Shaping a nanobody against a winged helix DNA-binding protein

The target was a winged helix DNA-binding protein from the bacterial family Nevskiaceae. Its site was mostly helical, with the hydrophobic residues W67, L68, W91 and F92, the charged residues E50, R60 and R70, and a glycine-rich loop from G73 to G76.

Target sequence: MSPGHDKPAKRARSTVAPTGGALPAPISEAAKEFLDLFYPVHYKIGIGIEDALRGGRLSRHQVAILWLIRSAGEGGRTIPRKEIERSITRWFELRNSAISKTLRGMAREPLSLLEIREHPLSGREREVILTAKGAREIERMVDEGRRFIQTMVNHLSGTEATDGVHFLTRVSSVIDVVQPATKVSAGPPRRKAAKPR

Starting nanobody: QVQLQESGGGLVQAGGSLRLSCAASGSRISLYTLGWYRQAPGKEREQVAGILFNGATVYADSVKGRFTISRDNDTVYLQMNSLKPEDTAVYYCAAKFYFFGFSGIALYYWGQGTQVTVSS

Co-folded model of the target and the binder:
């Protein structure tokens, strides 16, 4: 039996409470548990969602292009090629030639998910337009991603799900204070490939 | 393309109220998280309030109980009550979209801002 075997407050060298300039002991210990638990869970969920979105058919860059068109394109179907180049280059550090190759692969059989069209009023601006097949593929992607998450949530109690949402909501607002998206410092570049499971 | 236009700023005495509005346009704007940020002269831009795509609201501690964010389709509002001189800033509307399955990738759009000045 060690001294102070069931009393927690044996730490004597700080102020009366560690609150004088240090975090309370439960908060200090929470950072360690956060690293040990949250990060691996978040990583596995991220892989699972990406795998569901890709469906064994698409590369991660192709999925990102479809997401971009859906979220930022006109009618969720049409976007200037320059916008794809700007966004994908920033996110994945791909050169424009690699983006062009990716777009051509998406436009050709067997994928046939998009078309590239010259702008009628200017020969210098090209548009990327989803085909009907591309529009269906985007909806499949969204449905599979949602289904993956729903399957996990179905294993939770109502209280667990509510607590999880509250936690993520709080972290979401805190992270914006710590790393404002509009600040000059960009985060480190993302790695090109996520490994499969 | 997403565009955001703020309105409703102005000069108000301490203890007064203002209601900010942000008209968001874009065919898929319903997918975006909308929120309000502010920047006082010489200070960094800080989040004031946000509405997540699931409807949950978040507030900076400095405005809790005084400010209320709400959303009606493509318009987001910030009701500001019990205003203090410290609330003086340019207020910006923001739209954010995070790609599921891709950490570190997001779309961010900002309005031009609306000035709020609270006199003592």
């Amino acid at each position: 039996m060690s001294p102070g075997h069931d009393k927690p407050a044996k730490r004597a060298r700080s102020t009366v409470a560690p609150t004088g300039g240090a975090l309370p002991a439960p908060i200090s210990e929470a950072a360690k548990e956060f690293l040990d638990l949250f990060y691996p869970v978040h990583y596995k969920i991220g892989i699972g969602i990406e795998d569901a979105l890709r469906g064994g058919r698409l590369s991660r860059h192709q999925v990102a292009i479809l997401w971009l068109i859906r979220s930022a394109g006109e009618g969720g179907r049409t976007i200037p090629r320059k916008e794809i180049e700007r966004s994908i280059t920033r996110w994945f550090e791909l050169r424009n030639s690699a983006i062009s190759k990716t777009l051509r692969g998406m436009a050709r059989e067997p994928l046939s998910l998009l078309e590239i069209r010259e702008h009628p009023l200017s020969g210098r601006e090209r548009e990327v337009i989803l085909t009907a097949k591309g529009a269906r593929e985007i909806e499949r992607m969204v449905d599979e991603g949602r289904r993956f998450i729903q399957t996990m949530v179905n294993h939770l109690s109502g209280t667990e799900a509510t607590d999880g949402v509250h936690f993520l909501t709080r972290v979401s607002s805190v992270i914006d204070v710590v790393q404002p998206a509009t600040k000059v410092s960009a985060g480190p570049p993302r790695r090109k490939a996520a490994k499969p499971r | 393309q997403v565009q955001l236009q703020e309105s409703g700023g102005g000069l108000v005495q301490a203890g007064g109220s203002l209601r900010l509005s942000c008209a968001a346009s874009g065919s898929r704007i319903s997918l975006y998280t909308l929120g309000w940020y502010r920047q006082a002269p010489g200070k960094e831009r800080e989040q004031v309030a946000g509405i997540l795509f699931n409807g949950a609201t978040v507030y900076a501690d400095s405005v809790k109980g005084r400010f209320t964010i709400s959303r009606d389709n493509d318009t987001v509002y910030l009701q500001m009550n019990s205003l203090k001189p410290e609330d003086t800033a340019v207020y910006y509307c923001a739209a954010k979209f995070y790609f599921f399955g891709f950490s570190g990738i997001a779309l961010y759009y900002w309005g031009q801002g609306t000035q709020v000045t609270v006199s003592s």

Residues were numbered sequentially along each chain, not by an antibody scheme. Every structure and binding outcome here was computed, and none was measured.

At the start, the nanobody's third binding loop, CDR3, laid phenylalanines and aliphatic side chains against the target's hydrophobic residues. Its CDR1 met the target around S71, and its CDR2 rested near target T169. This design served as the first lead.

The first variant combined T33N in CDR1 with F100P and I105L in CDR3, and computed binding went up. The binder's F100 had packed against target I49 and W67, whereas proline kept only W67. Leucine at 105 covered target W91 and F92 as isoleucine had, and position 33 made no steady contact in either form. Proline may have stiffened the loop, but the pose also shifted and no mutation could be credited alone. This became the current lead.

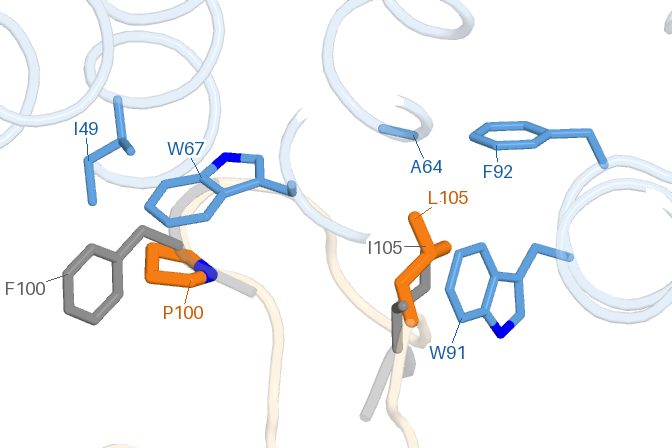
F100P and I105L near target I49, W67, W91 and F92, with old side chains in gray, new ones in orange and target residues in blue. In every panel, a dashed line is a polar contact in that particular model; the description keeps to bonds found in a majority of the models.

G101L, F102H and Y109K, all in CDR3, made a far poorer predicted binder. In the lead, G101 had grazed target G46, I49 and E50, F102 had packed against target E50, R60, V63 and F92, and Y109 had brushed target A72 and E83. The variant could not be placed reliably, so its contacts were unknown. Crowding at 101 and a more polar ring at 102 were both plausible causes.

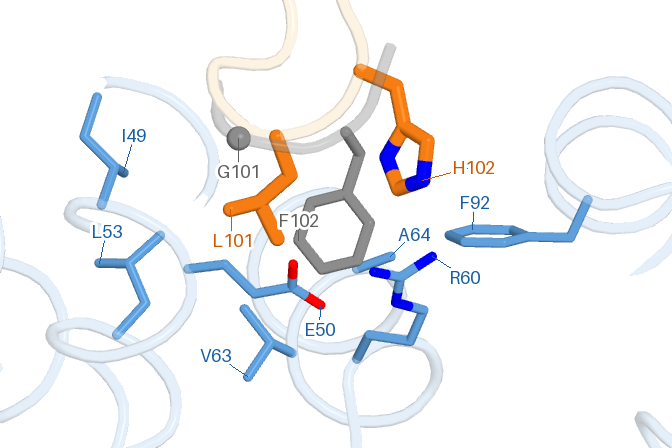
F102H and G101L with target I49, E50, R60, V63 and F92.

Next came R28K and Y32F in CDR1 with L52R in CDR2, a set the calculation strongly disfavored. Again no trustworthy pose emerged. The binder's R28 had lain against target R70 and S71, and L52 had only skimmed the helix around target T169. Y32 had hydrogen-bonded to the backbone of target S71, so removing its hydroxyl was one possible cost.

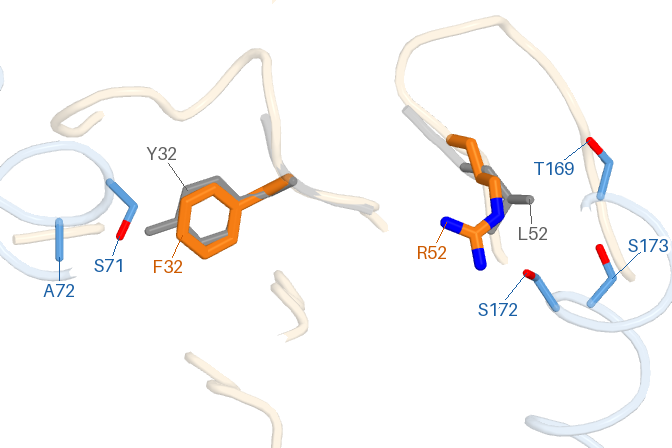
L52R and Y32F, laid onto the earlier design's pose, with target S71, A72, T169, S172 and S173.

R28V alone left computed binding about level, and the lead stayed. Valine kept the packing on target S71 and removed a positive charge from beside target R70. However, it also gave up packing on R70, and the binder's S27 lost a hydrogen bond to the backbone of target G73. Relief from repulsion may have been offset by those losses.

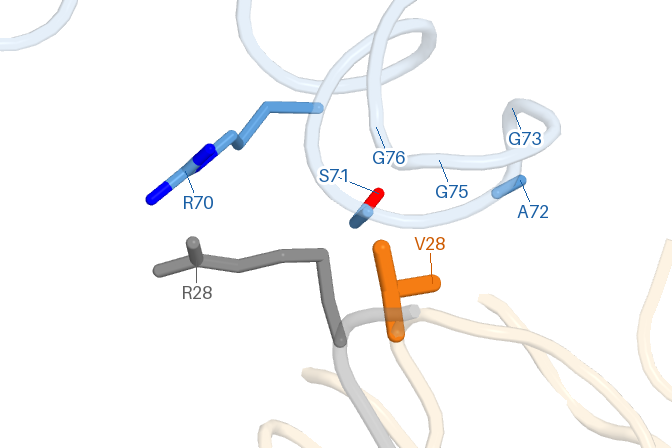
R28V with target R70, S71 and the G73 to G76 loop.

With L31E in CDR1 and A106V and Y108E in CDR3, computed binding rose. L31 had packed on target R70 and S71, and glutamate now formed a salt bridge with R70, a natural match of charges. Position 106 went from slight contact with target W91 to a backbone hydrogen bond with it, plus packing on target V184. E108 only brushed target T182 and K183, where tyrosine had made no steady contact. The binder's Y109 also gained a hydrogen bond to target E83. The individual contributions could not be separated, and all three mutations entered the current lead.

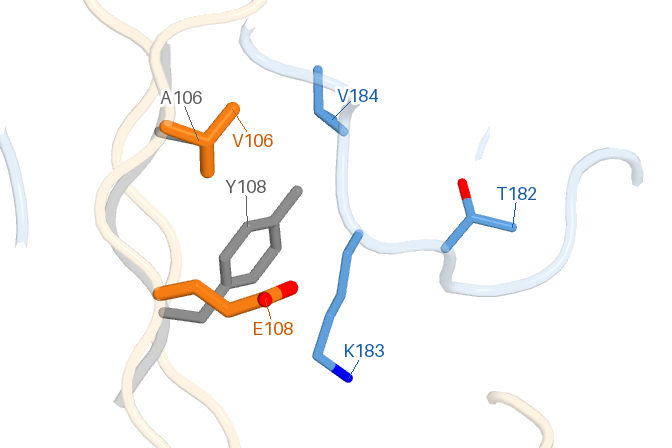
Y108E and A106V with target T182, K183 and V184.

The CDR3 mutations L105M, V106W and L107Y were together expected to hurt binding. Methionine still covered target W91 and F92. Tryptophan made backbone hydrogen bonds to target R90 and W91 but lost valine's packing on target V184. Tyrosine kept leucine's contacts with target L68 and W91, reached target A72 and hydrogen-bonded to target S71. These contacts did not readily explain the decline, though the larger side chains may have fitted less comfortably.

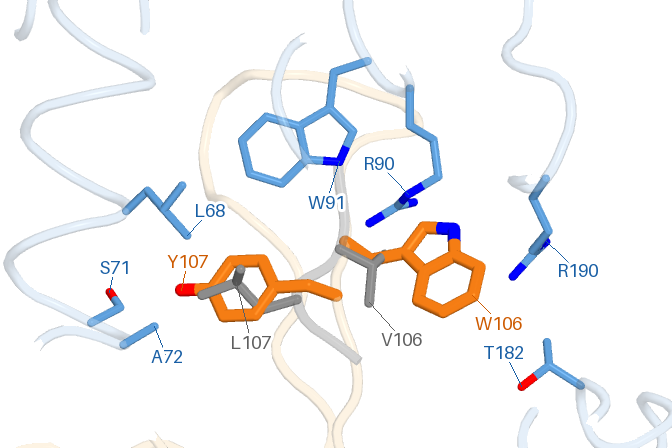
L107Y and V106W with target L68, S71, A72, R90 and W91.

S27I and Y32F in CDR1, joined by S103Y in CDR3, sent computed binding sharply down. Isoleucine lost serine's packing on target G75 and its hydrogen bond to the backbone of target G76. Phenylalanine could not make the tyrosine's bond to target S71 and hardly touched it, and the binder's Q1 and R28 lost contacts too. Y103 packed on target H42 and bonded to its backbone, replacing serine's hydrogen bond to that residue. The likeliest reading was that CDR1 had come loose.

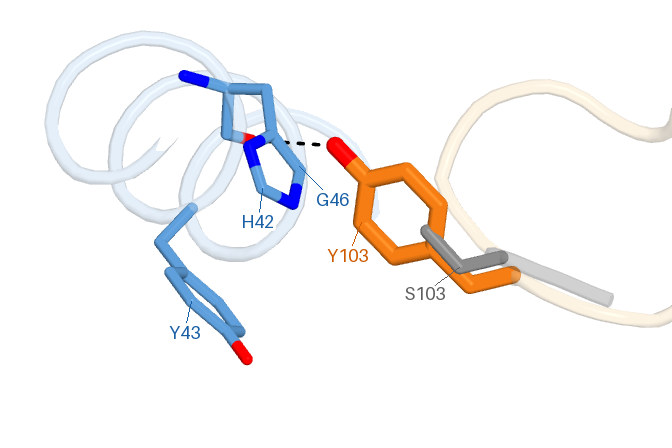
S103Y with target H42, Y43 and G46.

A variant carrying S27N in CDR1, Y59F in CDR2 and K96R in CDR3 was predicted to bind much as the lead did, and was not kept. Asparagine stayed against target G75 but dropped the bond to target G76, suggesting that this bond was dispensable. Positions 59 and 96 had little contact with the target before or after.

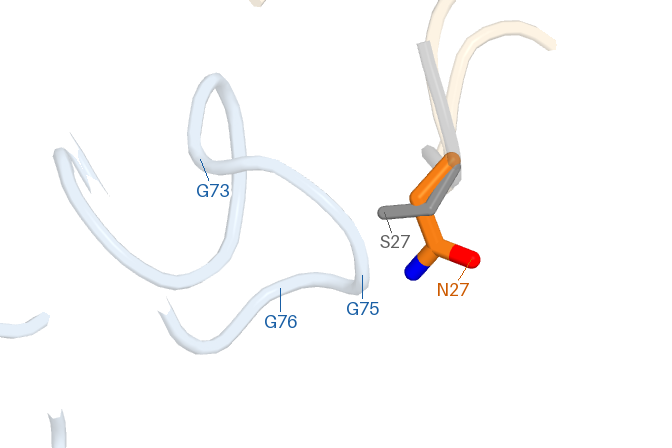
S27N with target G73, G75 and G76.

The single CDR3 mutation F99I gave a better predicted binder. Phenylalanine had packed on target W67, L68 and W91. Isoleucine kept both tryptophans and let go of L68, while the binder's Y109 gained packing on target A72. A compact, branched side chain perhaps sat more easily against the two large rings and let the loop settle. It was carried forward into the current lead.

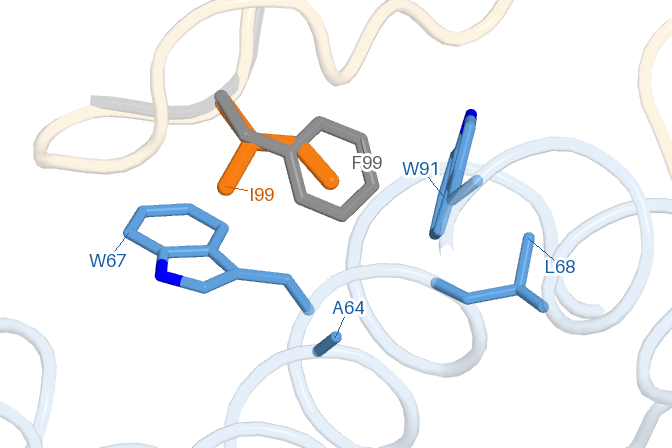
F99I with target A64, W67, L68 and W91.

R28S in CDR1, with G101S and G104K in CDR3, was heavily disfavored by the calculation. S28 traded packing on target R70 for a hydrogen bond to its backbone. S101 and K104 made only glancing contact, with target E50 and W91 respectively, much like the glycines before them. The larger change was at the binder's F102, which left target R60 and V63 and moved onto target G46. Replacing the glycines may have reshaped the loop tip, since glycine permits backbone angles that other residues resist.

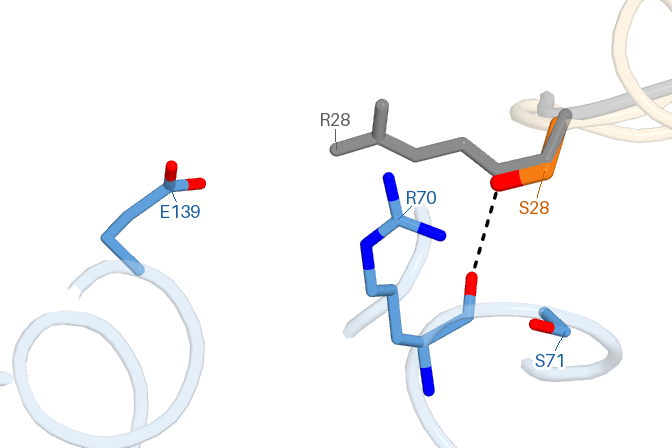
R28S with target R70, S71 and E139.

When R28W in CDR1, N54I in CDR2 and L107Y in CDR3 were combined, computed binding fell steeply. Tryptophan kept the packing on target R70 and S71 and added a hydrogen bond to the R70 backbone. Isoleucine replaced a hydrogen bond to target T169 with packing. Tyrosine retained target L68 and W91, added target A72 and bonded to target E83. Apart from the lost bond at 54, the contacts offered little explanation, although Y107 had also appeared in an earlier poorer variant.

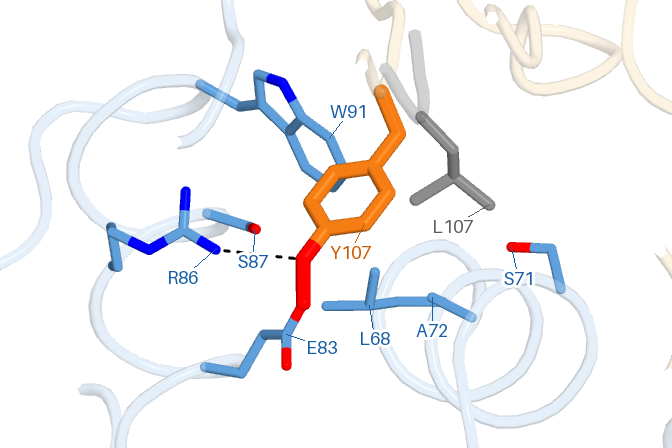
L107Y with target L68, S71, A72, E83 and W91.

G101R, tested by itself in CDR3, was expected to hurt binding badly. Where glycine had scarcely met the target, arginine packed on target I49, E50 and L53 and formed a salt bridge with E50. It also brought its charge close to target R60, and the binder's F102 lost its packing on E50. Repulsion may have contributed, but the uncharged leucine and serine had also appeared here in much poorer variants. A need for glycine's small size or flexibility fitted all these results better.

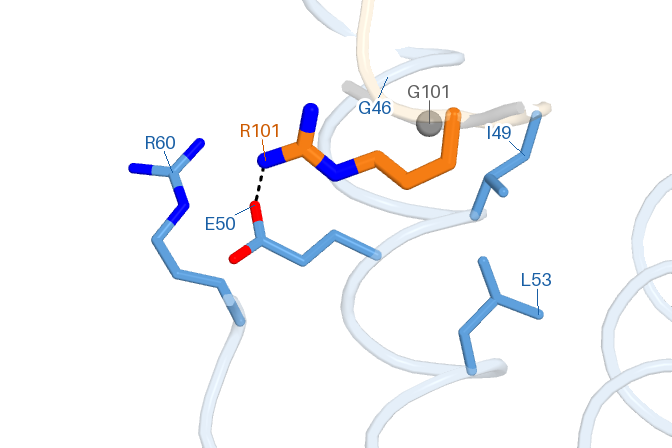
G101R with target G46, I49, E50, L53 and R60.

Computed binding went down with R28S and L34F in CDR1 plus F102L in CDR3. S28 again bonded to the backbone of target R70 instead of packing on it, and position 34 remained without steady contact. L102 kept target E50 and V63 and gained target A64, but no longer reached target R60. A flat aromatic ring can lie along an arginine in a way leucine cannot, which may have mattered here. The binder's Y109 also slipped off target A72.

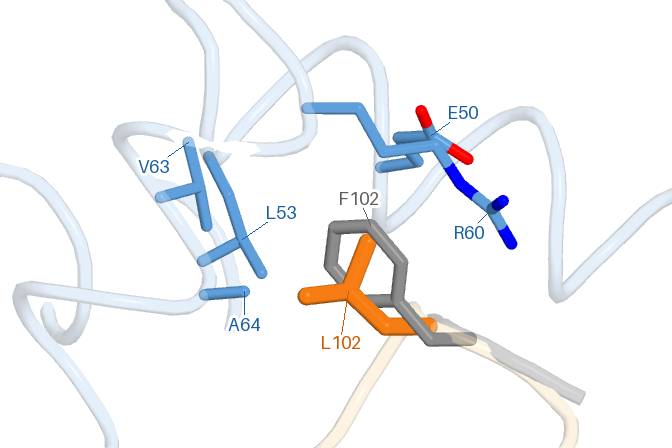
F102L with target E50, R60, V63 and A64.

The next variant brought together S27L and Y32L in CDR1 and L105M in CDR3, and was a much poorer predicted binder. L27 left the target's glycine loop, and L32 lost both the hydrogen bond and the packing that tyrosine had made with target S71. The pose shifted, taking the binder's Q1 and R28 off their partners. Since M105 still covered target W91 and F92, suspicion fell mainly on the CDR1 pair.

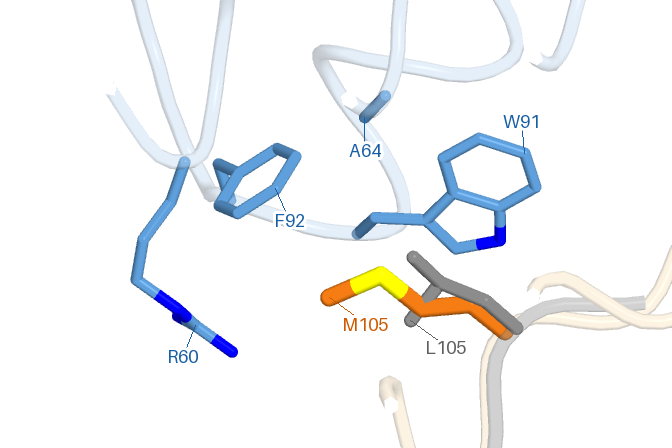
L105M with target R60, A64, W91 and F92.

For S27A in CDR1 with G101R and S103W in CDR3, the result was a large drop in computed binding. Alanine stayed on target G75 without the bond to G76. R101 packed on target E50 and L53, and W103 packed on target H42, which serine had only grazed in this lead. The pose moved, and the binder's R28 formed a salt bridge with target E139. G101R had been strongly disfavored alone, so it could have accounted for the drop.

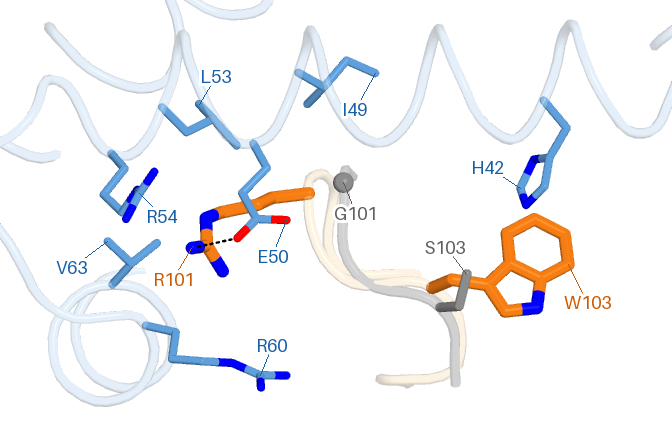
G101R and S103W with target H42, E50, L53 and R60.

F97L, L105I and V106A, all in CDR3, made little difference to computed binding, and the lead was retained. L97 only brushed target W67 and S71, where phenylalanine had packed. I105 still covered target W91 and F92. A106 kept the backbone hydrogen bond to target W91, though not the lead's bond to target R90. Such bonds use the main chain, which may explain why a smaller side chain was tolerated.

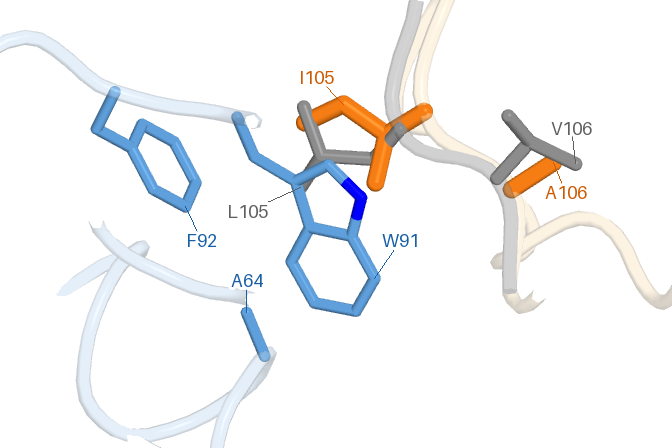
L105I and V106A with target A64, W91 and F92.

F97V on its own also left predicted binding roughly unchanged, and was not adopted. Valine lost the ring's packing on target W67 and barely reached target S71. As with leucine, this suggested that the contacts of F97 contributed little overall.

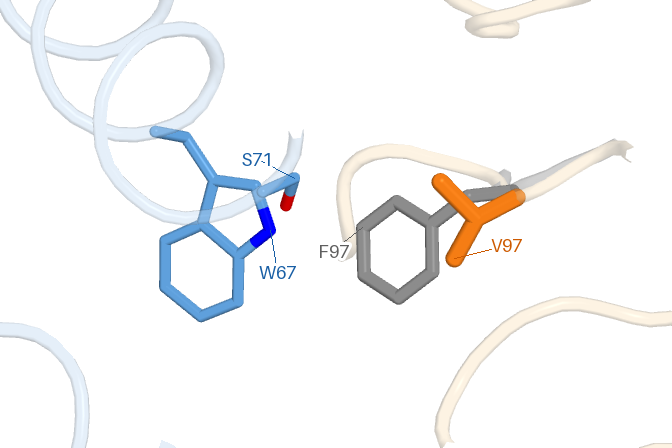
F97V with target W67 and S71.

The best design overall was the lead produced by F99I, carrying L31E, T33N, F99I, F100P, I105L, A106V and Y108E. It was a far better predicted binder than the start, with a confidently modelled interface.

Final nanobody: QVQLQESGGGLVQAGGSLRLSCAASGSRISEYNLGWYRQAPGKEREQVAGILFNGATVYADSVKGRFTISRDNDTVYLQMNSLKPEDTAVYYCAAKFYIPGFSGLVLEYWGQGTQVTVSS

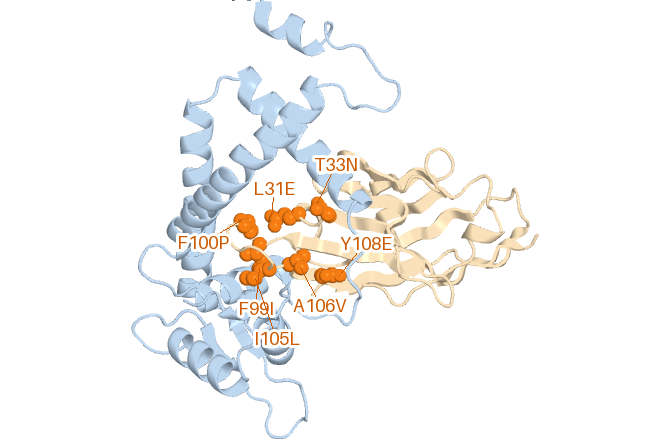
The whole final complex, with the target pale blue, the binder pale orange and the side chains that differ from the start as orange spheres.

For this target, the predictions favored a CDR3 that covered target W67, L68, W91 and F92 with moderately sized hydrophobic side chains. In the binder, that meant isoleucine at 99, proline at 100, leucine or isoleucine at 105 and leucine at 107, with a small residue at 106 bonding through its backbone to target W91. They also favored glycine at 101, beside a phenylalanine at 102 lying against target E50, R60 and V63. In CDR1, they favored a small polar residue at 27 by the target's glycine loop, glutamate at 31 facing target R70, and tyrosine at 32 bonding to the backbone of target S71. Binder position 97 tolerated smaller hydrophobic residues, and 28 tolerated valine.

Only the benefit of I99 and the cost of R101 were isolated, so the other preferences were inferred from combinations. The predictions argued against replacing G101 or Y32, putting bulky hydrophobic residues at 27, and adding large aromatic residues at 103, 106 or 107. Extra contacts, even a salt bridge, did not guarantee better computed binding.